# Fitting a minibinder to a surface of acids and exposed backbone

A protein surface that mixes acidic side chains, small nonpolar patches and exposed backbone poses a chemical problem: a binder must cover the nonpolar parts while replacing the water it strips from the polar ones. Here the surface belongs to a Ser-Thr-rich glycosyl-phosphatidyl-inositol-anchored membrane family-domain-containing protein from Agaricales, and its partner is an 81-residue minibinder. All structures and binding changes are computed predictions, not laboratory measurements.

Target sequence: MKFFATLLASSFTVATVAAQFGSALVINTPARLVEGQSALLTWSGGVAPYELSVQAGNAPGKTLEDLGKQDGTSFTWQVDIAAGTSVEFEVVDSAGSVAQSAAVTIQ

Starting binder: QNRYRGKVQVGDYLVYVSRDDDTGKYRAAVRGIDGKPVLQAKIAVESSDLDKATFTVQLLDKDGKERTLTFKAKDLKILDQ

A model of the two together, with the target as the first chain:
Amino acid sequence: MKFFATLLASSFTVATVAAQFGSALVINTPARLVEGQSALLTWSGGVAPYELSVQAGNAPGKTLEDLGKQDGTSFTWQVDIAAGTSVEFEVVDSAGSVAQSAAVTIQ
Amino acid sequence: QNRYRGKVQVGDYLVYVSRDDDTGKYRAAVRGIDGKPVLQAKIAVESSDLDKATFTVQLLDKDGKERTLTFKAKDLKILDQ
Repeated sequence: MKFFATLLASSFTVATVAAQFGSALVINTPARLVEGQSALLTWSGGVAPYELSVQAGNAPGKTLEDLGKQDGTSFTWQVDIAAGTSVEFEVVDSAGSVAQSAAVTIQ
Repeated sequence: QNRYRGKVQVGDYLVYVSRDDDTGKYRAAVRGIDGKPVLQAKIAVESSDLDKATFTVQLLDKDGKERTLTFKAKDLKILDQ
């Protein structure tokens, strides 16, 4: 490893904008998801409006379903992804914060 | 269309980055290398030249502790759809 120059590069930081987290944006992990049934997705905090999506479990960046803009803090999702699929939920607030649920396998 | 177009490991974290081409806003999803998500993350960029951009990700880990990660655009691996 390069000695000081590498450490110096890794030590400089963005000085212009410190991220200020408002109320923490948190999306709840559904207890159970069943193909063909509804599931209530809920989150709290952050700055409305939000963007909600279904991601492949443990593979962020692989969007399975875009649930769109949300003005509120809940959404009733019709589970239309096949049983056996691992999913997680992502919410992005209007300030650019991203929160994710734990992965859940659809039954 | 892949929402997260880039991936990089920074220390004990995996960082997934996307940009909304219409608004130019960046976002980052962050996980520990154990695969578990952090509480939330927010990304900023310091340069308009995306090939040379420095990114800073501020996150709250699962215990609510703030951490700062820094990487360059060249460190990103491009994700396929």

Initially, binder Ala41 pairs its backbone with target Val98, while neighboring Gln40 rests against target Phe21, Ala24 and Leu25. Binder Tyr4 and Tyr16 cover target Pro60, and binder Arg3, Arg27 and Arg31 form salt bridges. Each step makes substitutions in the running best, the best binder so far.

## Step 1

Assuming the binder acquires asparagine 2 to tyrosine, tyrosine 16 to leucine and arginine 27 to glutamate, the complex is predicted to be less stable. No reliable pose emerges. Binder Arg27 pairs with target Glu51, so charge reversal plausibly brings repulsion, though the other substitutions may contribute.

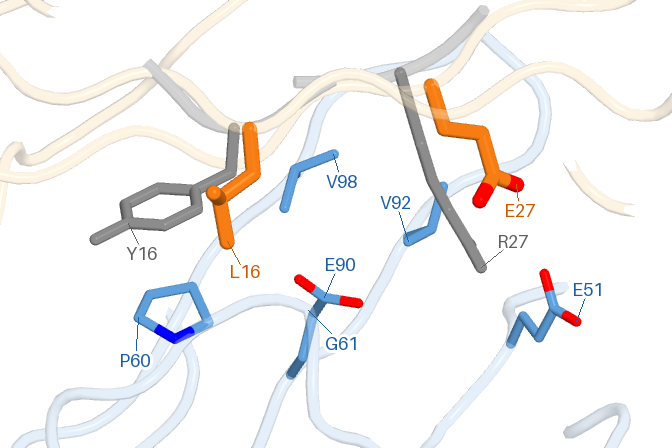
Arginine 27 to glutamate and tyrosine 16 to leucine are overlaid on the earlier pose near target Glu51 and Pro60, with old side chains gray, new ones orange and target residues blue. In every panel, a dashed line is a polar contact in that particular model; the description keeps to bonds found in a majority of the models.

## Step 2

The predicted outcome of lysine 25 to phenylalanine and valine 30 to methionine is a loss of binding. The original residues only graze target Ser94 and Gln100, respectively, and the variant's placement is uncertain, so the contacts offer no explanation.

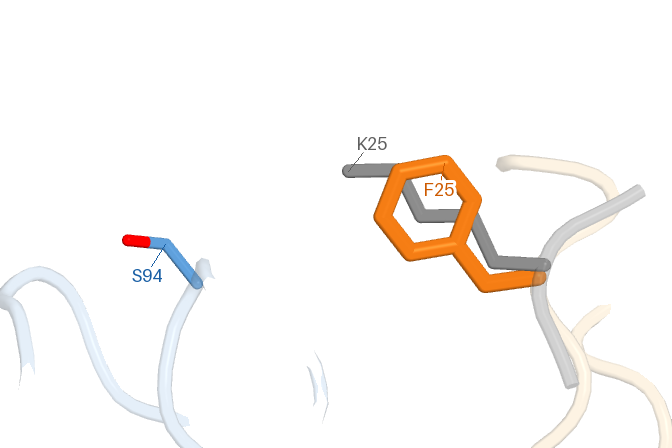
Lysine 25 to phenylalanine is overlaid on the earlier pose beside target Ser94.

## Step 3

In simulations, the variant with tyrosine 16 to methionine and glutamine 40 to methionine is predicted to bind less favorably than the running best. It has no dependable pose. Methionine offers neither a ring for target Pro60 nor an amide to hydrogen-bond with the backbone of target Leu25, and either absence could matter.

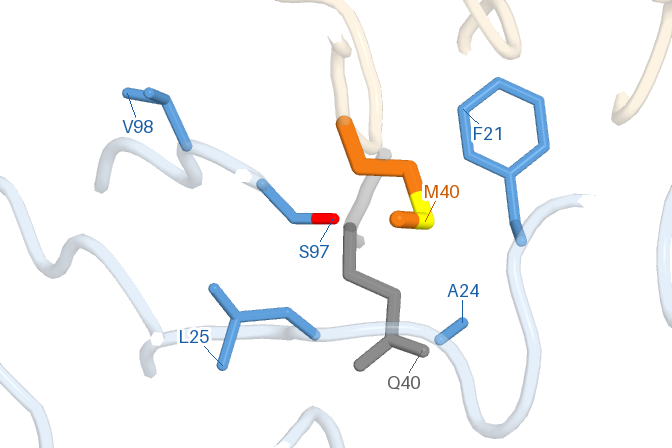
Glutamine 40 to methionine is shown with target Phe21, Ala24 and Leu25.

## Step 4

When tyrosine 16 to asparagine and glutamine 40 to glutamate are introduced, predicted binding is weakened. The geometry is unresolved, but asparagine offers target Pro60 less surface, and glutamate, although shaped like glutamine, cannot donate a hydrogen bond to the target backbone.

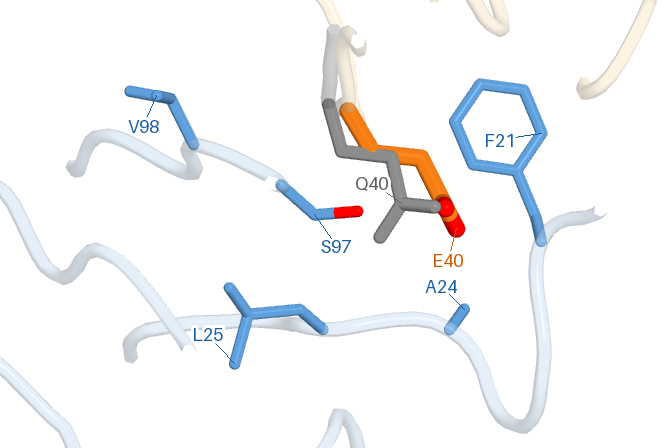
Glutamine 40 to glutamate is overlaid on the earlier pose near target Ala24 and Leu25.

## Step 5

Predicted binding after tyrosine 4 to isoleucine, glutamine 40 to glutamate and glutamate 66 to aspartate is worse than that of the running best. No trustworthy pose results. Isoleucine cannot keep the hydrogen bond from binder Tyr4 to target Glu90, and a charge beside target Phe21 may also be costly.

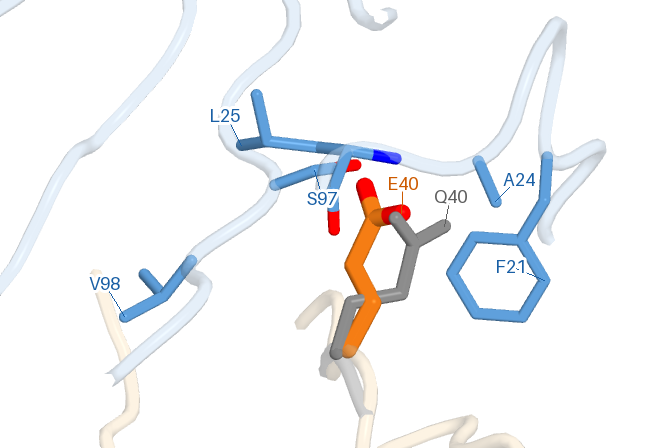
Glutamine 40 to glutamate is superposed on the earlier pose near target Phe21 and Leu25.

## Step 6

Assuming the binder acquires alanine 29 to phenylalanine, valine 30 to alanine and glutamine 58 to asparagine, the complex is expected to be less stable. Binder Ala29 sits in a loop close to target Pro60 and Val98, where a ring might cause crowding, and binder Gln58 leans on target Phe21. Without a credible new pose, the cause stays open.

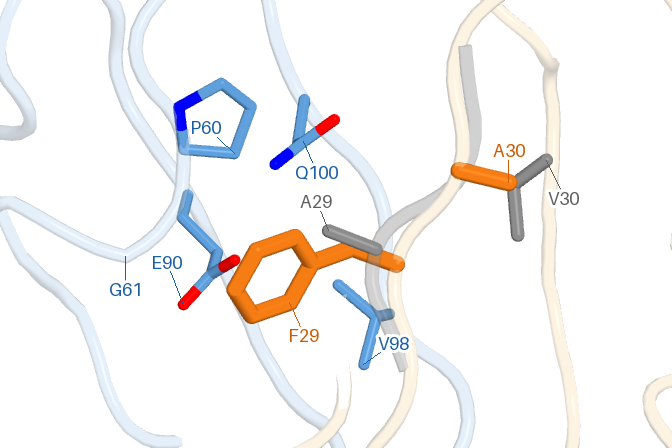
Alanine 29 to phenylalanine and valine 30 to alanine are overlaid on the earlier pose near target Pro60, Val98 and Gln100.

## Step 7

The computed outcome of tyrosine 16 to isoleucine and threonine 70 to asparagine is a loss of binding. The variant cannot be placed reliably. Binder Thr70 has no lasting target contact, making removal of the ring from target Pro60 the likelier cause.

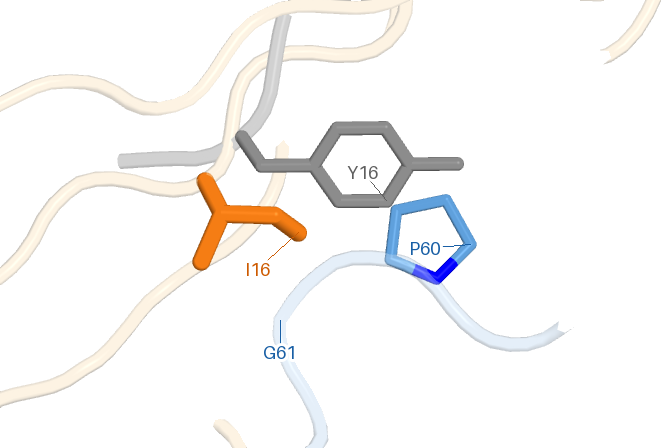
Tyrosine 16 to isoleucine is shown with target Pro60 and Gly61.

## Step 8

In simulations, the variant with arginine 3 to histidine, threonine 54 to isoleucine and leucine 59 to glycine is predicted to bind less favorably. Its pose is uncertain. Mostly neutral histidine probably forfeits arginine's salt bridges to target Glu51 and Asp66, while glycine may loosen the binder's sixth strand.

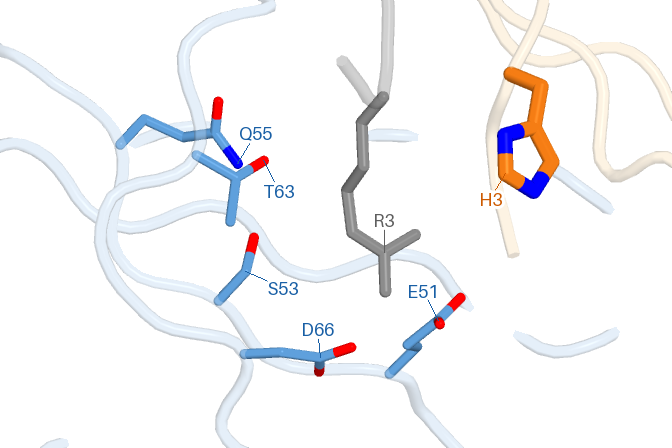
Arginine 3 to histidine is overlaid on the earlier pose near target Glu51 and Asp66.

## Step 9

When glutamine 40 to serine is introduced, predicted binding is greatly improved, and the variant becomes the running best. Serine keeps the hydrogen bond to the backbone of target Leu25 and trades packing against target Phe21 and Ala24 for Ala99. The binder shifts, losing the packing of its Tyr4 against target Glu90 and its Gln58 against target Phe21. A shorter polar side chain may let the binder's fifth strand seat more comfortably.

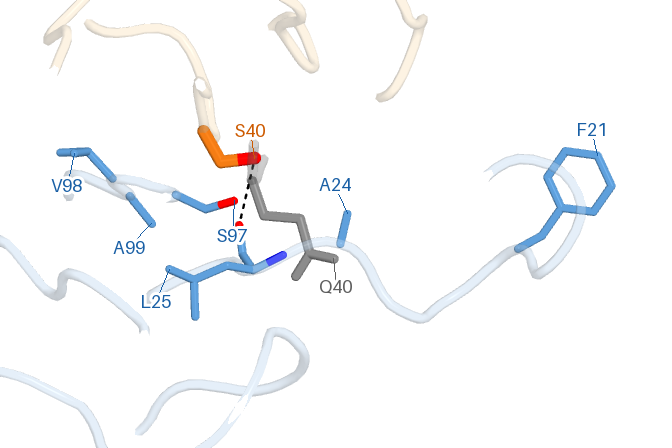
Glutamine 40 to serine is shown with target Phe21, Leu25 and Ala99.

## Step 10

Modelled binding after asparagine 2 to valine, lysine 42 to tyrosine and glutamate 46 to tyrosine is far worse than that of the running best. In a shifted pose, binder Tyr42 lies against target Gly96 but lacks lysine's hydrogen bond to the backbone of target Ala95. That loss is a likely cause, since the other positions scarcely reach the target.

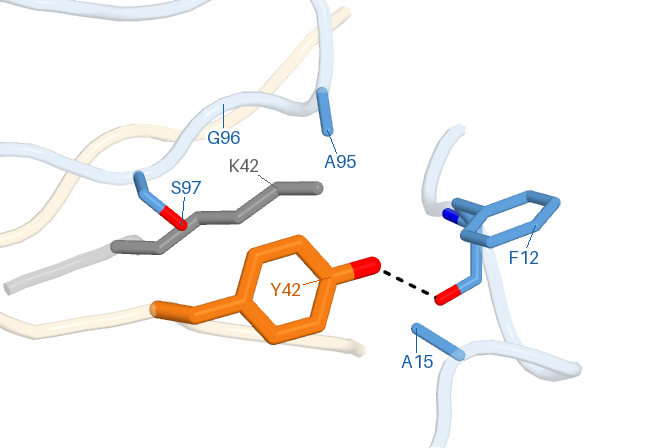
Lysine 42 to tyrosine is shown with target Ala95, Gly96 and Ser97.

## Step 11

Assuming the binder acquires tyrosine 16 to phenylalanine and alanine 28 to valine, the complex is predicted to be much less stable. The ring still meets target Pro60, but the binder moves, and its Arg27 and Pro37 lose their packing against target Val98 and Gln100. Either the missing hydroxyl or valine's bulk could be responsible.

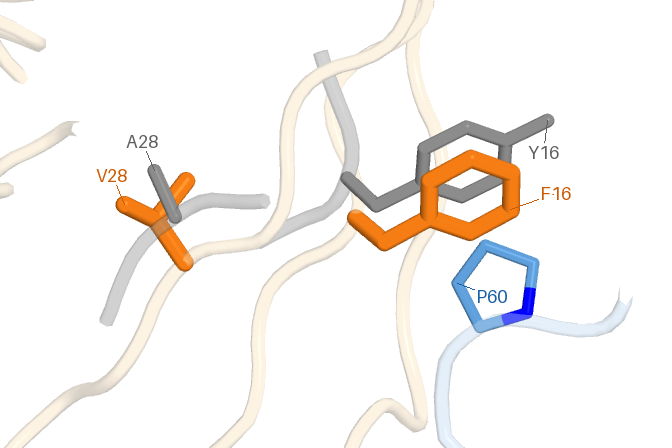
Tyrosine 16 to phenylalanine and alanine 28 to valine are shown with target Pro60.

## Step 12

The predicted outcome of glutamine 1 to leucine, arginine 31 to aspartate and alanine 41 to valine is a large loss of binding. No convincing pose remains. Aspartate would repel target Glu88, arginine's salt-bridge partner, and valine may disturb the backbone pairing with target Val98.

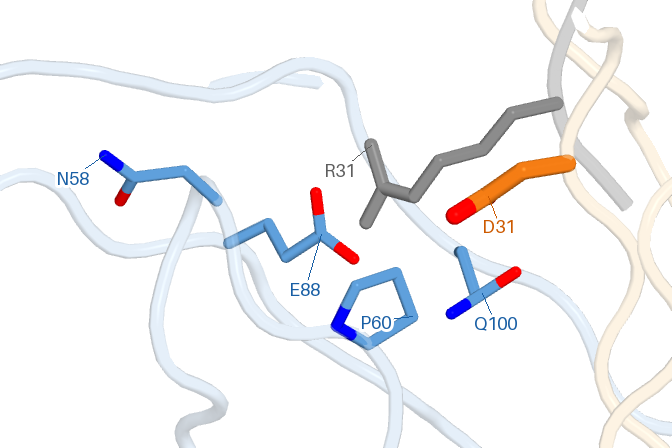
Arginine 31 to aspartate is shown with target Pro60 and Glu88.

## Step 13

In simulations, the variant with glutamine 1 to asparagine, proline 37 to glutamine and threonine 54 to tyrosine is predicted to bind less favorably. Binder Pro37 nestles against target Gln100, whereas glutamine merely brushes target Ala102. Losing this loop contact may outweigh the renewed packing of binder Tyr4 against target Glu90.

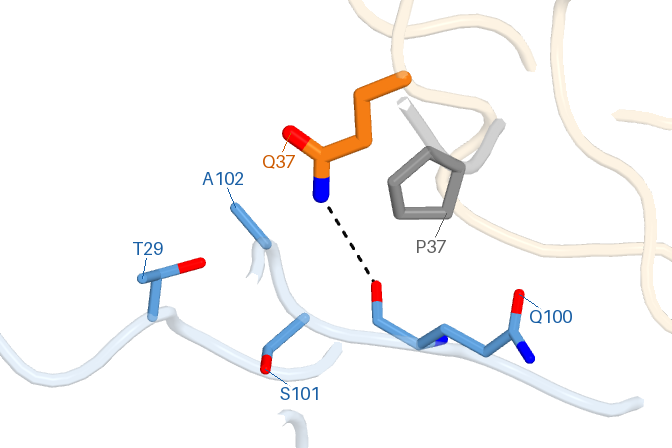
Proline 37 to glutamine is shown with target Gln100 and Ala102.

## Step 14

When serine 40 to isoleucine is introduced, predicted binding is sharply weakened. The pose becomes unreliable. Isoleucine's side chain adds bulk and cannot hydrogen-bond to target Leu25, supporting the inference that this position suits a small polar residue.

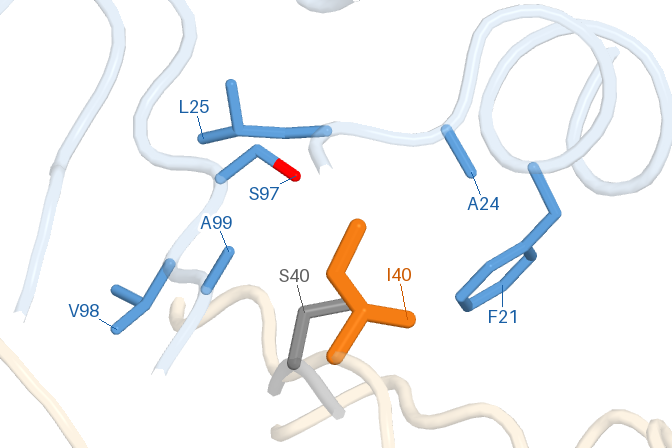
Serine 40 to isoleucine is shown with target Leu25 and Ala99.

## Step 15

Computed binding after valine 38 to tryptophan, alanine 44 to serine and serine 47 to asparagine is far worse than that of the running best. Tryptophan only skims target Gln100, yet the binder shifts, and its Ser40 and Lys42 lose their hydrogen bonds to the target backbone. New contacts, including a salt bridge from binder Arg27 to target Glu90, apparently cannot compensate.

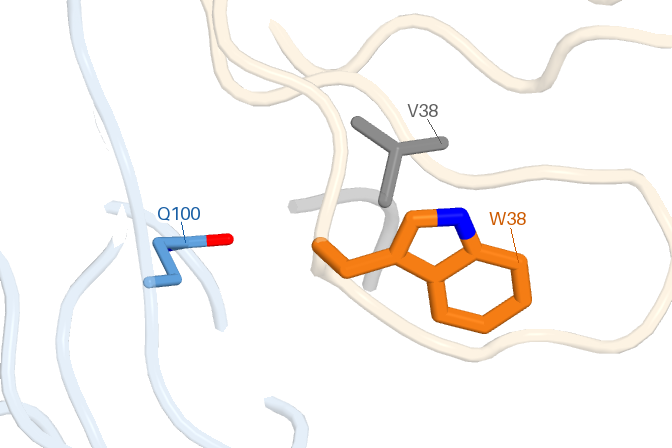
Valine 38 to tryptophan is shown with target Gln100.

## Step 16

Assuming the binder acquires lysine 25 to methionine and glutamine 58 to asparagine, the complex is predicted to be more stable. Both substitutions join Ser40 in the running best. Binder Met25 lightly touches target Ser94 and Gly96, and position 58 has no persistent contact before or after, so the contacts leave this gain unexplained.

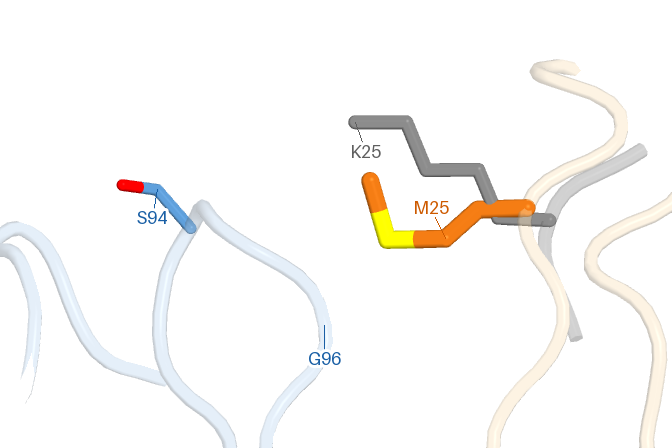
Lysine 25 to methionine is shown with target Ser94 and Gly96.

## Step 17

The modelled outcome of alanine 29 to phenylalanine alone is a large loss of binding. The ring reaches target Pro60 and Gln100, but the pose shifts and binder Arg31 no longer rests on that proline. Although binder Val30 gains a backbone hydrogen bond to target Gln100, the bulk seems to displace a better arrangement.

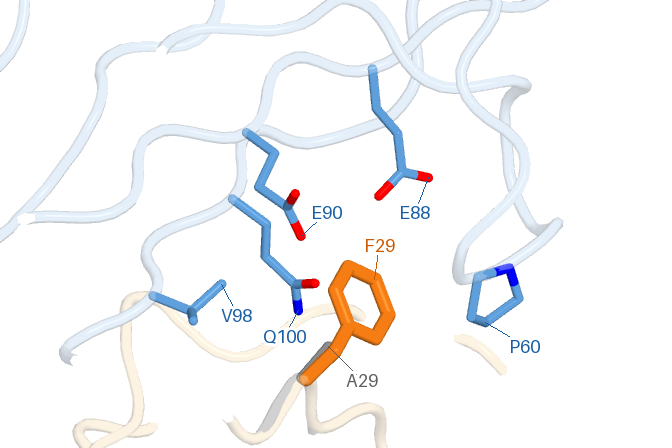
Alanine 29 to phenylalanine is shown near target Pro60 and Gln100, with the old binder overlaid on the new pose.

## Step 18

In simulations, the lysine 42 to glutamate variant is predicted to bind far less favorably than the running best. It finds no dependable pose. Glutamate cannot donate lysine's hydrogen bond to the backbone of target Ala95. Tyrosine also loses that bond in step 10, suggesting that a long, flexible donor suits this position.

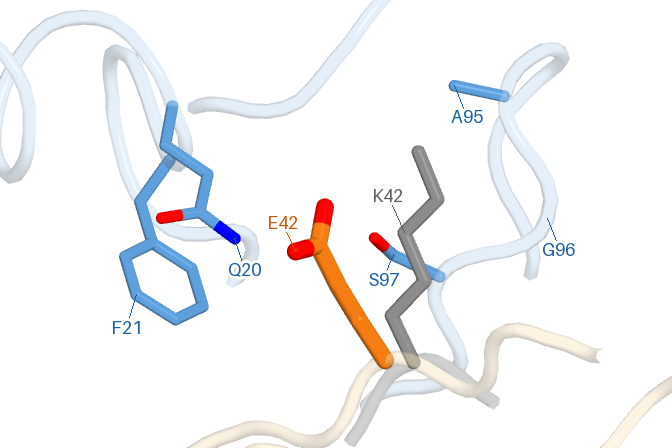
Lysine 42 to glutamate is overlaid on the earlier pose near target Ala95 and Ser97.

## Step 19

When serine 18 to arginine, tyrosine 26 to leucine and alanine 29 to proline are introduced, predicted binding is improved, and all three are kept. Binder Arg18 reaches from the second strand to form a salt bridge with target Glu90, where serine had no stable contact. Binder Pro29 settles against target Val98, while binder Leu26, like its predecessor, only grazes target Gly96.

As the pose shifts, binder Arg3 and Tyr4 give up their polar links to target Glu90, and binder Arg27 trades packing against target Val98 for a hydrogen bond to the backbone of target Asp93. The new charge pair and compact packing plausibly help, but no substitution can be credited separately.

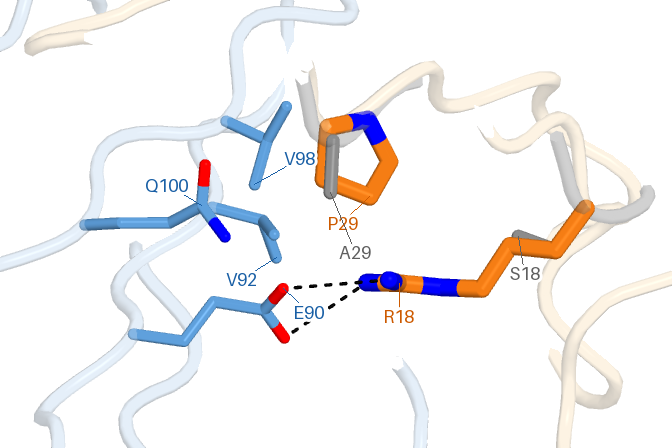
Alanine 29 to proline and serine 18 to arginine are shown with target Glu90 and Val98.

## What this target asks of a binder

The best design overall carries Arg18, Met25, Leu26, Pro29, Ser40 and Asn58. Its interface is confidently modelled, and its predicted binding is far better than that of the starting design.

Final binder: QNRYRGKVQVGDYLVYVRRDDDTGMLRAPVRGIDGKPVLSAKIAVESSDLDKATFTVNLLDKDGKERTLTFKAKDLKILDQ

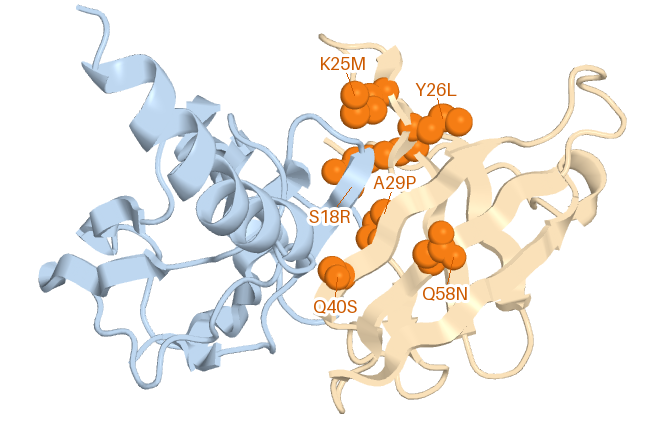
The final complex shows the target in pale blue and the binder in pale orange, with side chains that differ from the start as orange spheres.

The predictions favor an interface built on the binder's fifth strand, whose Leu39 and Ala41 pair with the backbone of target Gln100 and Val98. Binder position 40 does best with a small hydrogen-bonding side chain for target Leu25, and position 42 with lysine to reach target Ala95. Single substitutions support both preferences.

Around this strand, the favored design places binder Arg18, Arg27 and Arg31 opposite target Glu90, Asp93 and Glu88. Binder Tyr4 and Tyr16 cover target Pro60, binder Met25 lies against target Ser94 and Gly96, and compact binder prolines 29 and 37 meet target Val98 and Gln100. These preferences are less certain, because they come from combined substitutions. Binder Asp22 remains close to target Glu51, a possible repulsion left untested.

The predictions argue against acids in place of the binder's interfacial arginines or Lys42, a large ring at position 29, a bulky nonpolar or acidic residue at 40, and probably any of the tested replacements for Tyr16. They also disfavor gaining packing at the expense of hydrogen bonds to the target's backbone.